The binder covered a patch of a PadR family transcriptional regulator, from a bacterium of the Bacteroidota/Chlorobiota group, where short helices meet a pair of strands and the loop joining them. Aromatic rings and prolines on this surface offered places to pack, while lysines and an arginine gave it positive charge. All the structures and outcomes described here were computed, so the effects on binding, however reasonable they sound, remain predictions.

The target sequence: MDLLYVRSRPTILNYNPMLSKRLISAALRPLILSLLADGPKYGFQITYSAKILADNQVNWSNSKLYPLLHKLEHEGLVEAFWRPSKSGPDRKYYRLTSDGFGALETEKSEWREVQRIFSLLWDGSADSILVDHLAKS

The starting design, a 90-residue minibinder: SPLTPERRQAIIESLRSLLRQIEKEDDDPENSMQQLARDFIAELEEEEDEEEDEELIELLKIGAEQIREQYAKYPAIKEKAEALLRLLDQ

Here is the predicted structure of the unmutated complex.
């Protein structure tokens, strides 16, 4: 009989929430830099990898991704080169520059710090930290 | 300037003309520029907040410049990308 109550919670285990447009926008820059970290890619490889990693639950819009690639190139964080194609125009590949790897490490550090702060709040540790701090002031 | 319904429709038609030309001359399913054009058309066909229109036009300009660069050796595609850029500069 008690086993029937366990079934009342399975929806959370199968739920893969859609990211908001705001959060998607904020994540695009570290996403592109991260996807280029293991070698050069052309545009389809970048967008396809992003869709696979999101388990197709998030649509990383090409209308945002390609202009950001252009901006990163202009900033000197990414460089492009062309490779021949058998039957069409050359493909434009992108890779990180040395500055691009530096920018990626900064992005990782910032996102890890945000994660650390929210983990404290969501696992209940922040209350004891804040009480101790306020007691000393 | 605001993205009026008339200007929005003109941009969509220019993007569709550009997309058809790319499909005719570079029919590759991994073609990033076809996908870019399709995504812009989809965004323009959604009802959007006017506050986002300036950003969308800027993204369109950058995207059209990327298509023009990709197809610099394809005169018909390049001409359509340049026509889109002129429309976006109005």
């Amino acid at each position: 009989m008690d086993l029937l109550y366990v079934r009342s919670r399975p929806t959370i285990l199968n739920y893969n929430p859609m990211l908001s447009k705001r959060l998607i926008s904020a994540a695009l820059r570290p996403l592109i830099l991260s996807l280029l970290a293991d070698g050069p890619k052309y545009g389809f490889q970048i967008t396809y990898s992003a869709k696979i990693l999101a388990d197709n639950q998030v649509n990383w819009s090409n209308s945002k991704l390609y202009p950001l690639l252009h901006k990163l190139e202009h900033e000197g964080l990414v460089e492009a080169f062309w490779r021949p194609s058998k039957s069409g125009p050359d493909r434009k590949y992108y890779r990180l520059t040395s500055d691009g790897f530096g920018a990626l490490e900064t992005e990782k550090s910032e996102w890890r710090e945000v994660q650390r702060i929210f983990s404290l709040l969501w696992d209940g540790s922040a209350d004891s930290i804040l009480v101790d701090h306020l007691a000393k002031s | 300037s605001p993205l009026t319904p008339e200007r929005r429709q003109a941009i969509i038609e220019s993007l569709r003309s550009l997309l058809r030309q790319i499909e005719k001359e570079d029919d590759d399913p991994e073609n990033s520029m076809q996908q870019l054009a399709r995504d812009f058309i989809a965004e323009l066909e959604e009802e959007e907040d006017e506050e986002e229109d300036e950003e969308l036009i800027e993204l369109l300009k950058i995207g059209a410049e990327q298509i023009r660069e990709q197809y610099a050796k394809y005169p018909a595609i390049k001409e359509k990308a340049e026509a889109l850029l002129r429309l976006l500069d109005q």

The binder's second and third helices lay across the target's Asn62, Ser63, Tyr66 and Pro67. The binder loop leading into the second helix reached the target's Phe44, Pro89 and Arg91, and the end of the third helix met the target's strands and their connecting loop. Each variant was made from the running best, initially this design, and compared with it.

The first variant paired D28Q with E65Y and was expected to hurt binding badly. The binder's Asp28, in the loop, had formed a salt bridge with the target's Arg91, while Glu65 in the third helix only grazed the target's His70. The variant had no reliable pose. Losing the charge opposite Arg91 was a plausible cause, but the bulky new tyrosine could also have contributed.

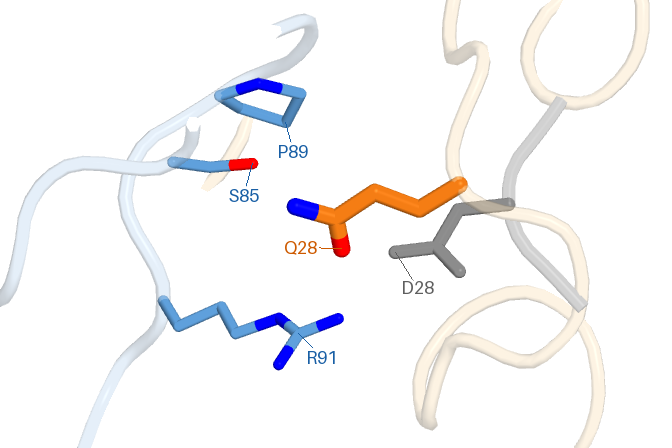
D28Q overlaid on the earlier pose near the target's Ser85, Pro89 and Arg91, with the old side chain gray, the new one orange and target residues blue. These views use one predicted model apiece and draw its polar contacts as dashes; the description keeps to bonds found in a majority of the models.

D39L, in the second helix, was expected to hurt a great deal. The binder's Asp39 had rested against the target's Asn62, hydrogen bonding to both its side chain and its backbone. A leucine side chain can do no such bonding, which may be why the binder could no longer be placed with confidence.

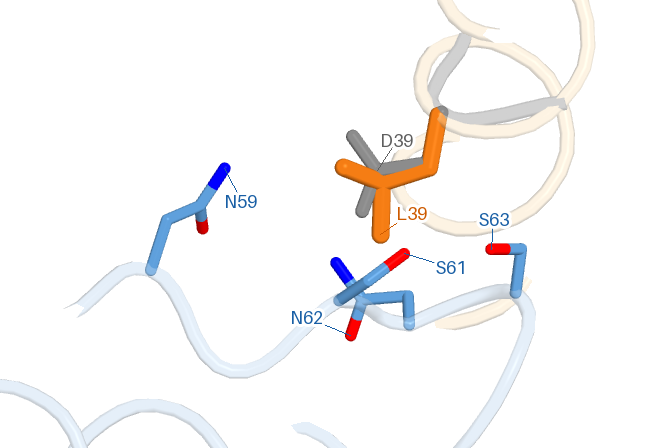
D39L overlaid on the earlier pose beside the target's Ser61, Asn62 and Ser63.

Together, A42K, Q66L and K73R were expected to help greatly. In the third helix, the binder's Leu66 gave up the glutamine's hydrogen bond to the backbone of the target's Tyr66 but still packed on that residue, a natural partner for a nonpolar side chain. In the following loop, Arg73 formed a salt bridge with the target's Asp90, where the lysine had found no lasting partner. Binder position 42 made no stable contact either way. The credit could not be divided, and all three edits went into the new running best.

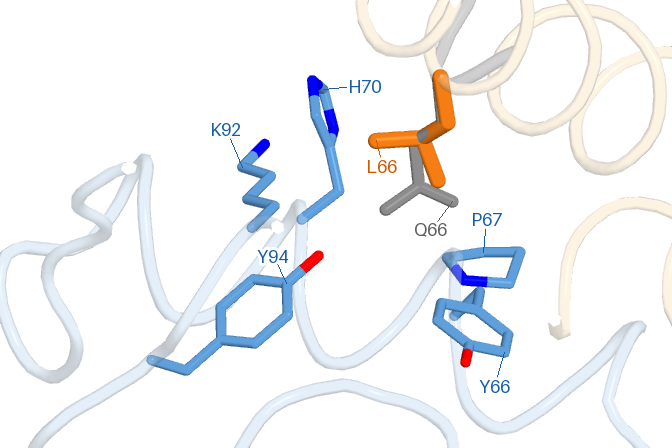
Q66L with the target's Tyr66, Pro67, His70, Lys92 and Tyr94.

For L36V, the expectation was that binding would be hurt severely. From the second helix, the binder's Leu36 had packed against the target's Asn62 and Tyr66, and with valine no trustworthy pose emerged. Valine is shorter and less comfortable in a helix, so this site probably needed leucine's reach or shape as well as its nonpolar character.

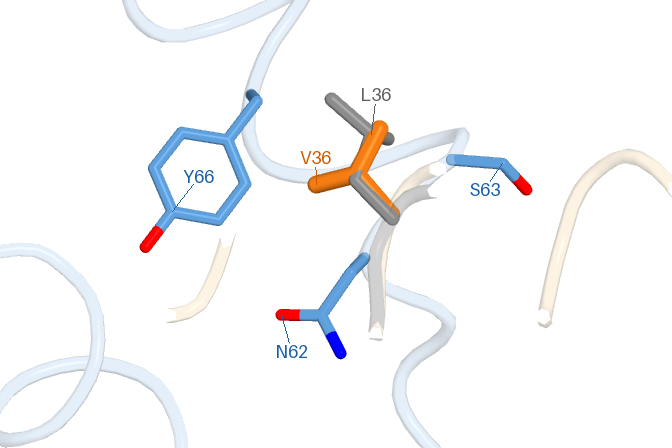
L36V beside the target's Asn62, Ser63 and Tyr66.

One position earlier, Q35K was expected to hurt considerably. The binder's Gln35 had packed on the target's Asn62, whereas the lysine merely brushed Asn62 and Phe44. The salt bridge from the binder's Asp28 to the target's Arg91 also disappeared. An added positive charge may have unsettled the acidic binder loop nearby.

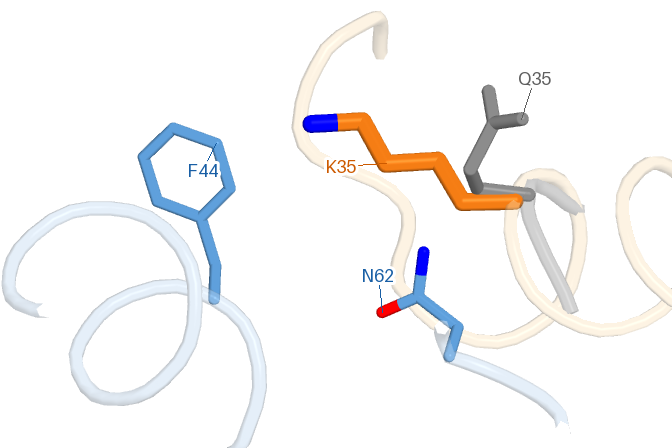
Q35K near the target's Phe44 and Asn62.

Combining F40L and E43L in the second helix was expected to hurt heavily. The binder's Phe40 had lain against the target's Ser63, and Glu43 had hydrogen bonded to the target's Ser61 and Ser63 and paired with its Lys64. The variant yielded no dependable pose. Leucine could replace neither the broad ring nor the polar bonds, and either loss might have mattered.

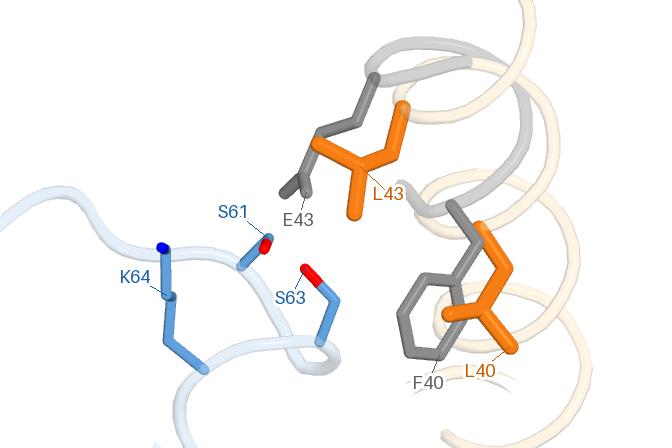
F40L and E43L with the target's Ser61, Ser63 and Lys64.

Y71Q, late in the third helix, was also expected to hurt sharply. The binder's Tyr71 had packed on the target's Pro89, and the glutamine version had no convincing placement. Aromatic rings sit well against proline, and a flexible amide was presumably a poor substitute.

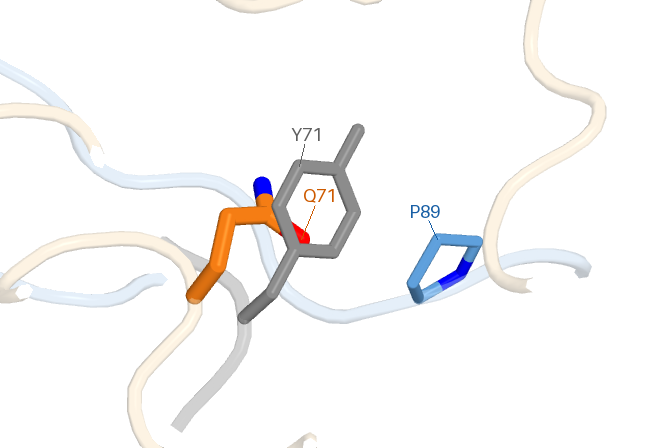
Y71Q next to the target's Pro89.

The variant carrying E30L and S32M was expected to hurt binding substantially. The binder's Glu30, in the loop, had packed on the target's Tyr42 and Phe44, with a hydrogen bond to Tyr42 and a salt bridge to Arg91. Ser32, opening the second helix, had hydrogen bonded to the target's Tyr66 and the backbone of its Phe44. Nonpolar replacements could not sustain that network, a likely reason the pose became uncertain.

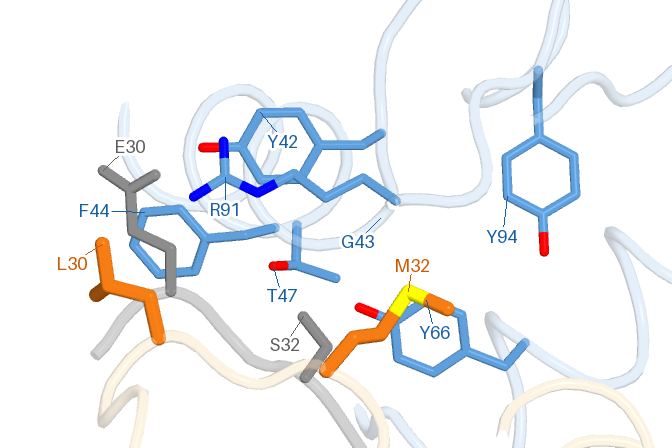
E30L and S32M among the target's Tyr42, Phe44, Tyr66 and Arg91.

S32D, Q70R and R73N, made together, were expected to hurt by a wide margin. The binder's Asp32 kept the hydrogen bond to the target's Tyr66 and packed against it, Gly43 and Phe44, but lost the bond to the Phe44 backbone. In the third helix, Gln70 had touched the target's Trp82 and hydrogen bonded to the backbone of its Asp90; Arg70 packed on Pro89 instead. The binder's Asn73 lost the salt bridge to Asp90. These polar losses could explain the result, though none was tested alone.

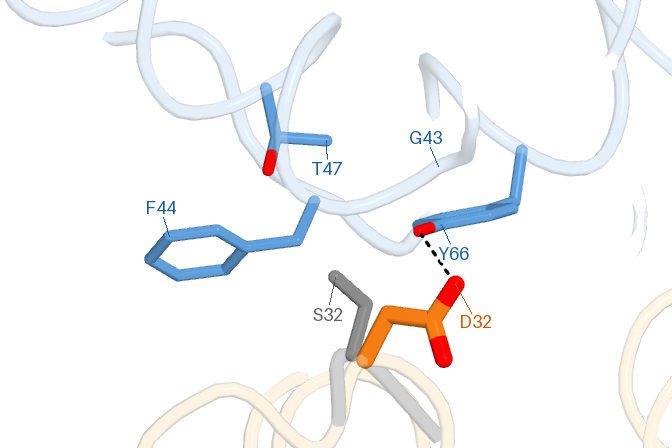
S32D with the target's Gly43, Phe44, Thr47 and Tyr66.

R16K with E50D was expected to help. Binder position 16, in the first helix, had no regular contact with the target before or after. In the loop following the second helix, Asp50 just grazed the target's Lys21, where Glu50 had made no consistent contact. So faint a touch hardly explained the gain. Both edits joined the running best.

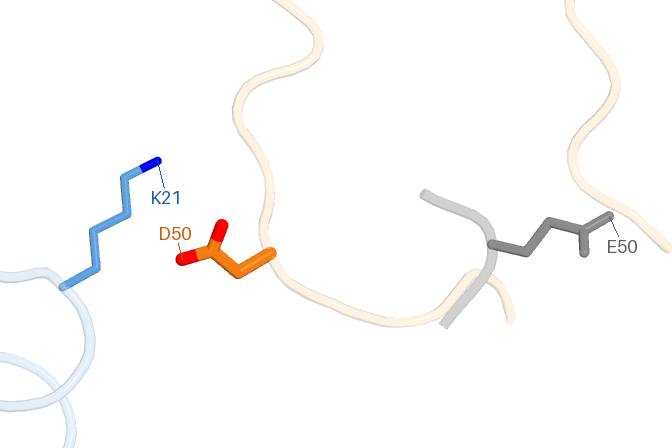
E50D near the target's Lys21, with the old binder overlaid on the new pose.

The trio of D26I, E30M and F40M was expected to hurt markedly. The binder's Asp26 had leaned on the target's Pro89 from the loop, Glu30 had engaged the target's Tyr42, Phe44 and Arg91, and Phe40 had covered its Ser63. No credible pose remained. As with leucine earlier, methionine at position 30 removed a charge facing Arg91, though again other edits shared the suspicion.

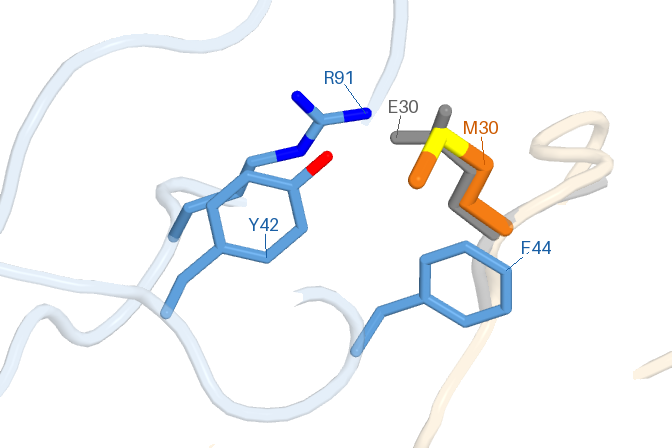
E30M overlaid on the earlier pose with the target's Tyr42, Phe44 and Arg91.

With D26Q, S32V and I62A, binding was expected to be hurt badly. Besides altering the binder's contact with the target's Pro89, this variant removed the Ser32 hydroxyl and trimmed Ile62, which had packed from the third helix onto the target's Pro67 and His70. Its position on the target was unresolved. Lost hydrogen bonds and a gap in the packing were both possible causes.

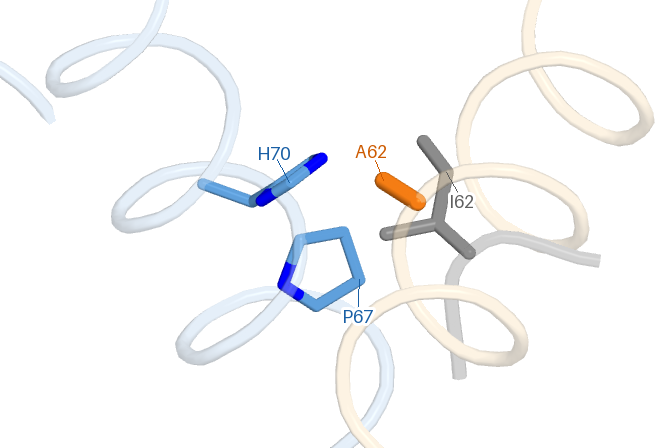
I62A beside the target's Pro67 and His70.

D28E and E69I were expected to hurt greatly as a pair. The binder's Asp28 had paired with the target's Arg91, and Glu69 in the third helix had packed on the target's Trp82 and Lys92 while forming a salt bridge with the latter. The variant lacked a reliable pose. Isoleucine could not supply that salt bridge, and glutamate at position 28, though still acidic, may have been too long.

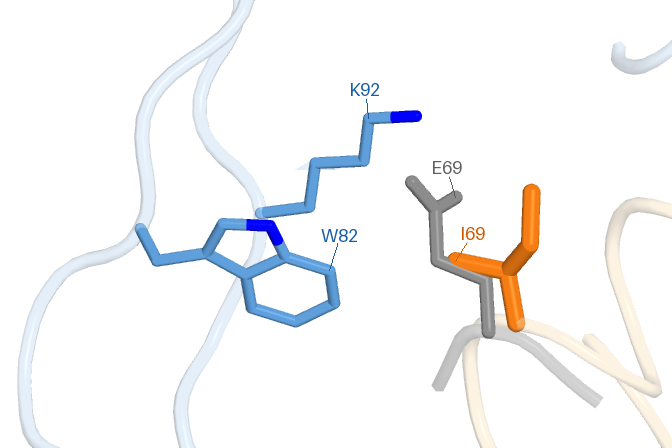
E69I with the target's Trp82 and Lys92.

Another variant, with D26E, P29V and L66K, was expected to hurt severely. The binder's Asp26 had sat against the target's Pro89, Pro29 had skimmed its Phe44, and Leu66 had packed on its Tyr66. Again the binder found no clear placement. Removing the proline may have loosened the loop, and lysine may have put a charge where a neutral side chain fitted better.

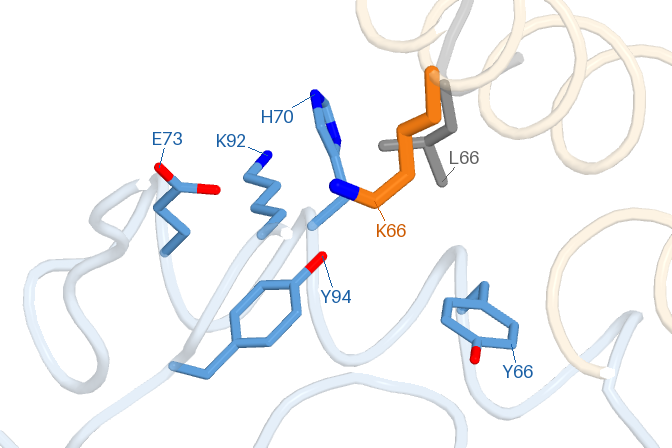
L66K overlaid on the earlier pose near the target's Tyr66, His70, Glu73 and Lys92.

I62L on its own was expected to hurt a great deal. The binder's Leu62 still packed on the target's Pro67 and His70, so the direct contacts offered little explanation. Elsewhere, the binder's Leu66 came to touch His70, and its Glu69 ended up close to the target's Glu73. The different branching may have shifted the third helix enough to bring those like charges together.

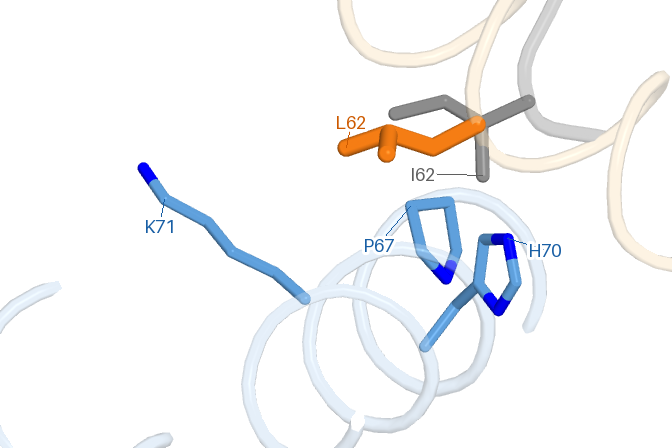
I62L beside the target's Pro67, His70 and Lys71.

L59N, in the third helix, was expected to help. The binder's Leu59 had packed on the target's Lys64 and Pro67, and the asparagine kept only Pro67. The binder also lost Asp39's packing on Asn62, Glu43's hydrogen bond to Ser61 and Glu51's packing on Lys64. These losses did not account for an improvement, although a polar residue might suit a spot beside a lysine. The edit was kept.

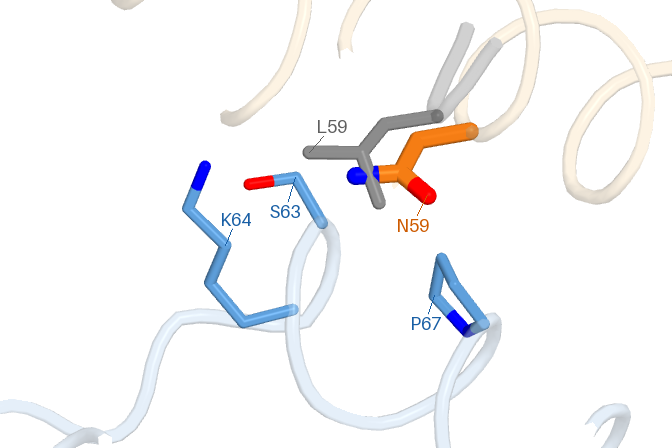
L59N with the target's Ser63, Lys64 and Pro67.

That made the overall best the design carrying R16K, A42K, E50D, L59N, Q66L and K73R. It had a confidently modelled interface and was predicted to bind far better than the starting design.

The final sequence: SPLTPERRQAIIESLKSLLRQIEKEDDDPENSMQQLARDFIKELEEEEDDEEDEELIENLKIGAELIREQYARYPAIKEKAEALLRLLDQ

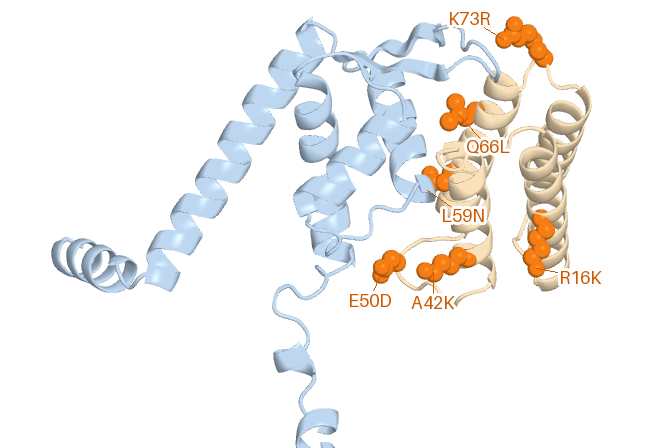
The final complex, with the target pale blue, the binder pale orange and side chains that differ from the start shown as orange spheres.

Against this target, the predictions favored a closely fitted core: binder Met33, Leu36 and Leu66 on the target's Tyr66, Ile62 on its Pro67 and His70, and Tyr71, accompanied by Tyr74, on its Pro89. Around that core, they favored hydrogen bonding from the binder's Asp39 to Asn62, Ser32 to Tyr66, Glu43 to Ser63 and Gln70 to the Asp90 backbone. The best design also answered the target's charges, with binder Asp28 opposite Arg91, Glu69 opposite Lys92, Glu43 and Glu51 opposite Lys64, Glu48 opposite Lys21, and Arg73 opposite Asp90.

The firmest lessons came from single edits. On those, the predictions favored keeping leucine at binder position 36, isoleucine at 62, aspartate at 39 and the aromatic ring at 71, avoiding lysine at 35, and using asparagine over leucine at 59. The combined edits suggested, less certainly, avoiding nonpolar replacements at binder positions 30, 32, 43 and 69, whose polar side chains had partners on the target.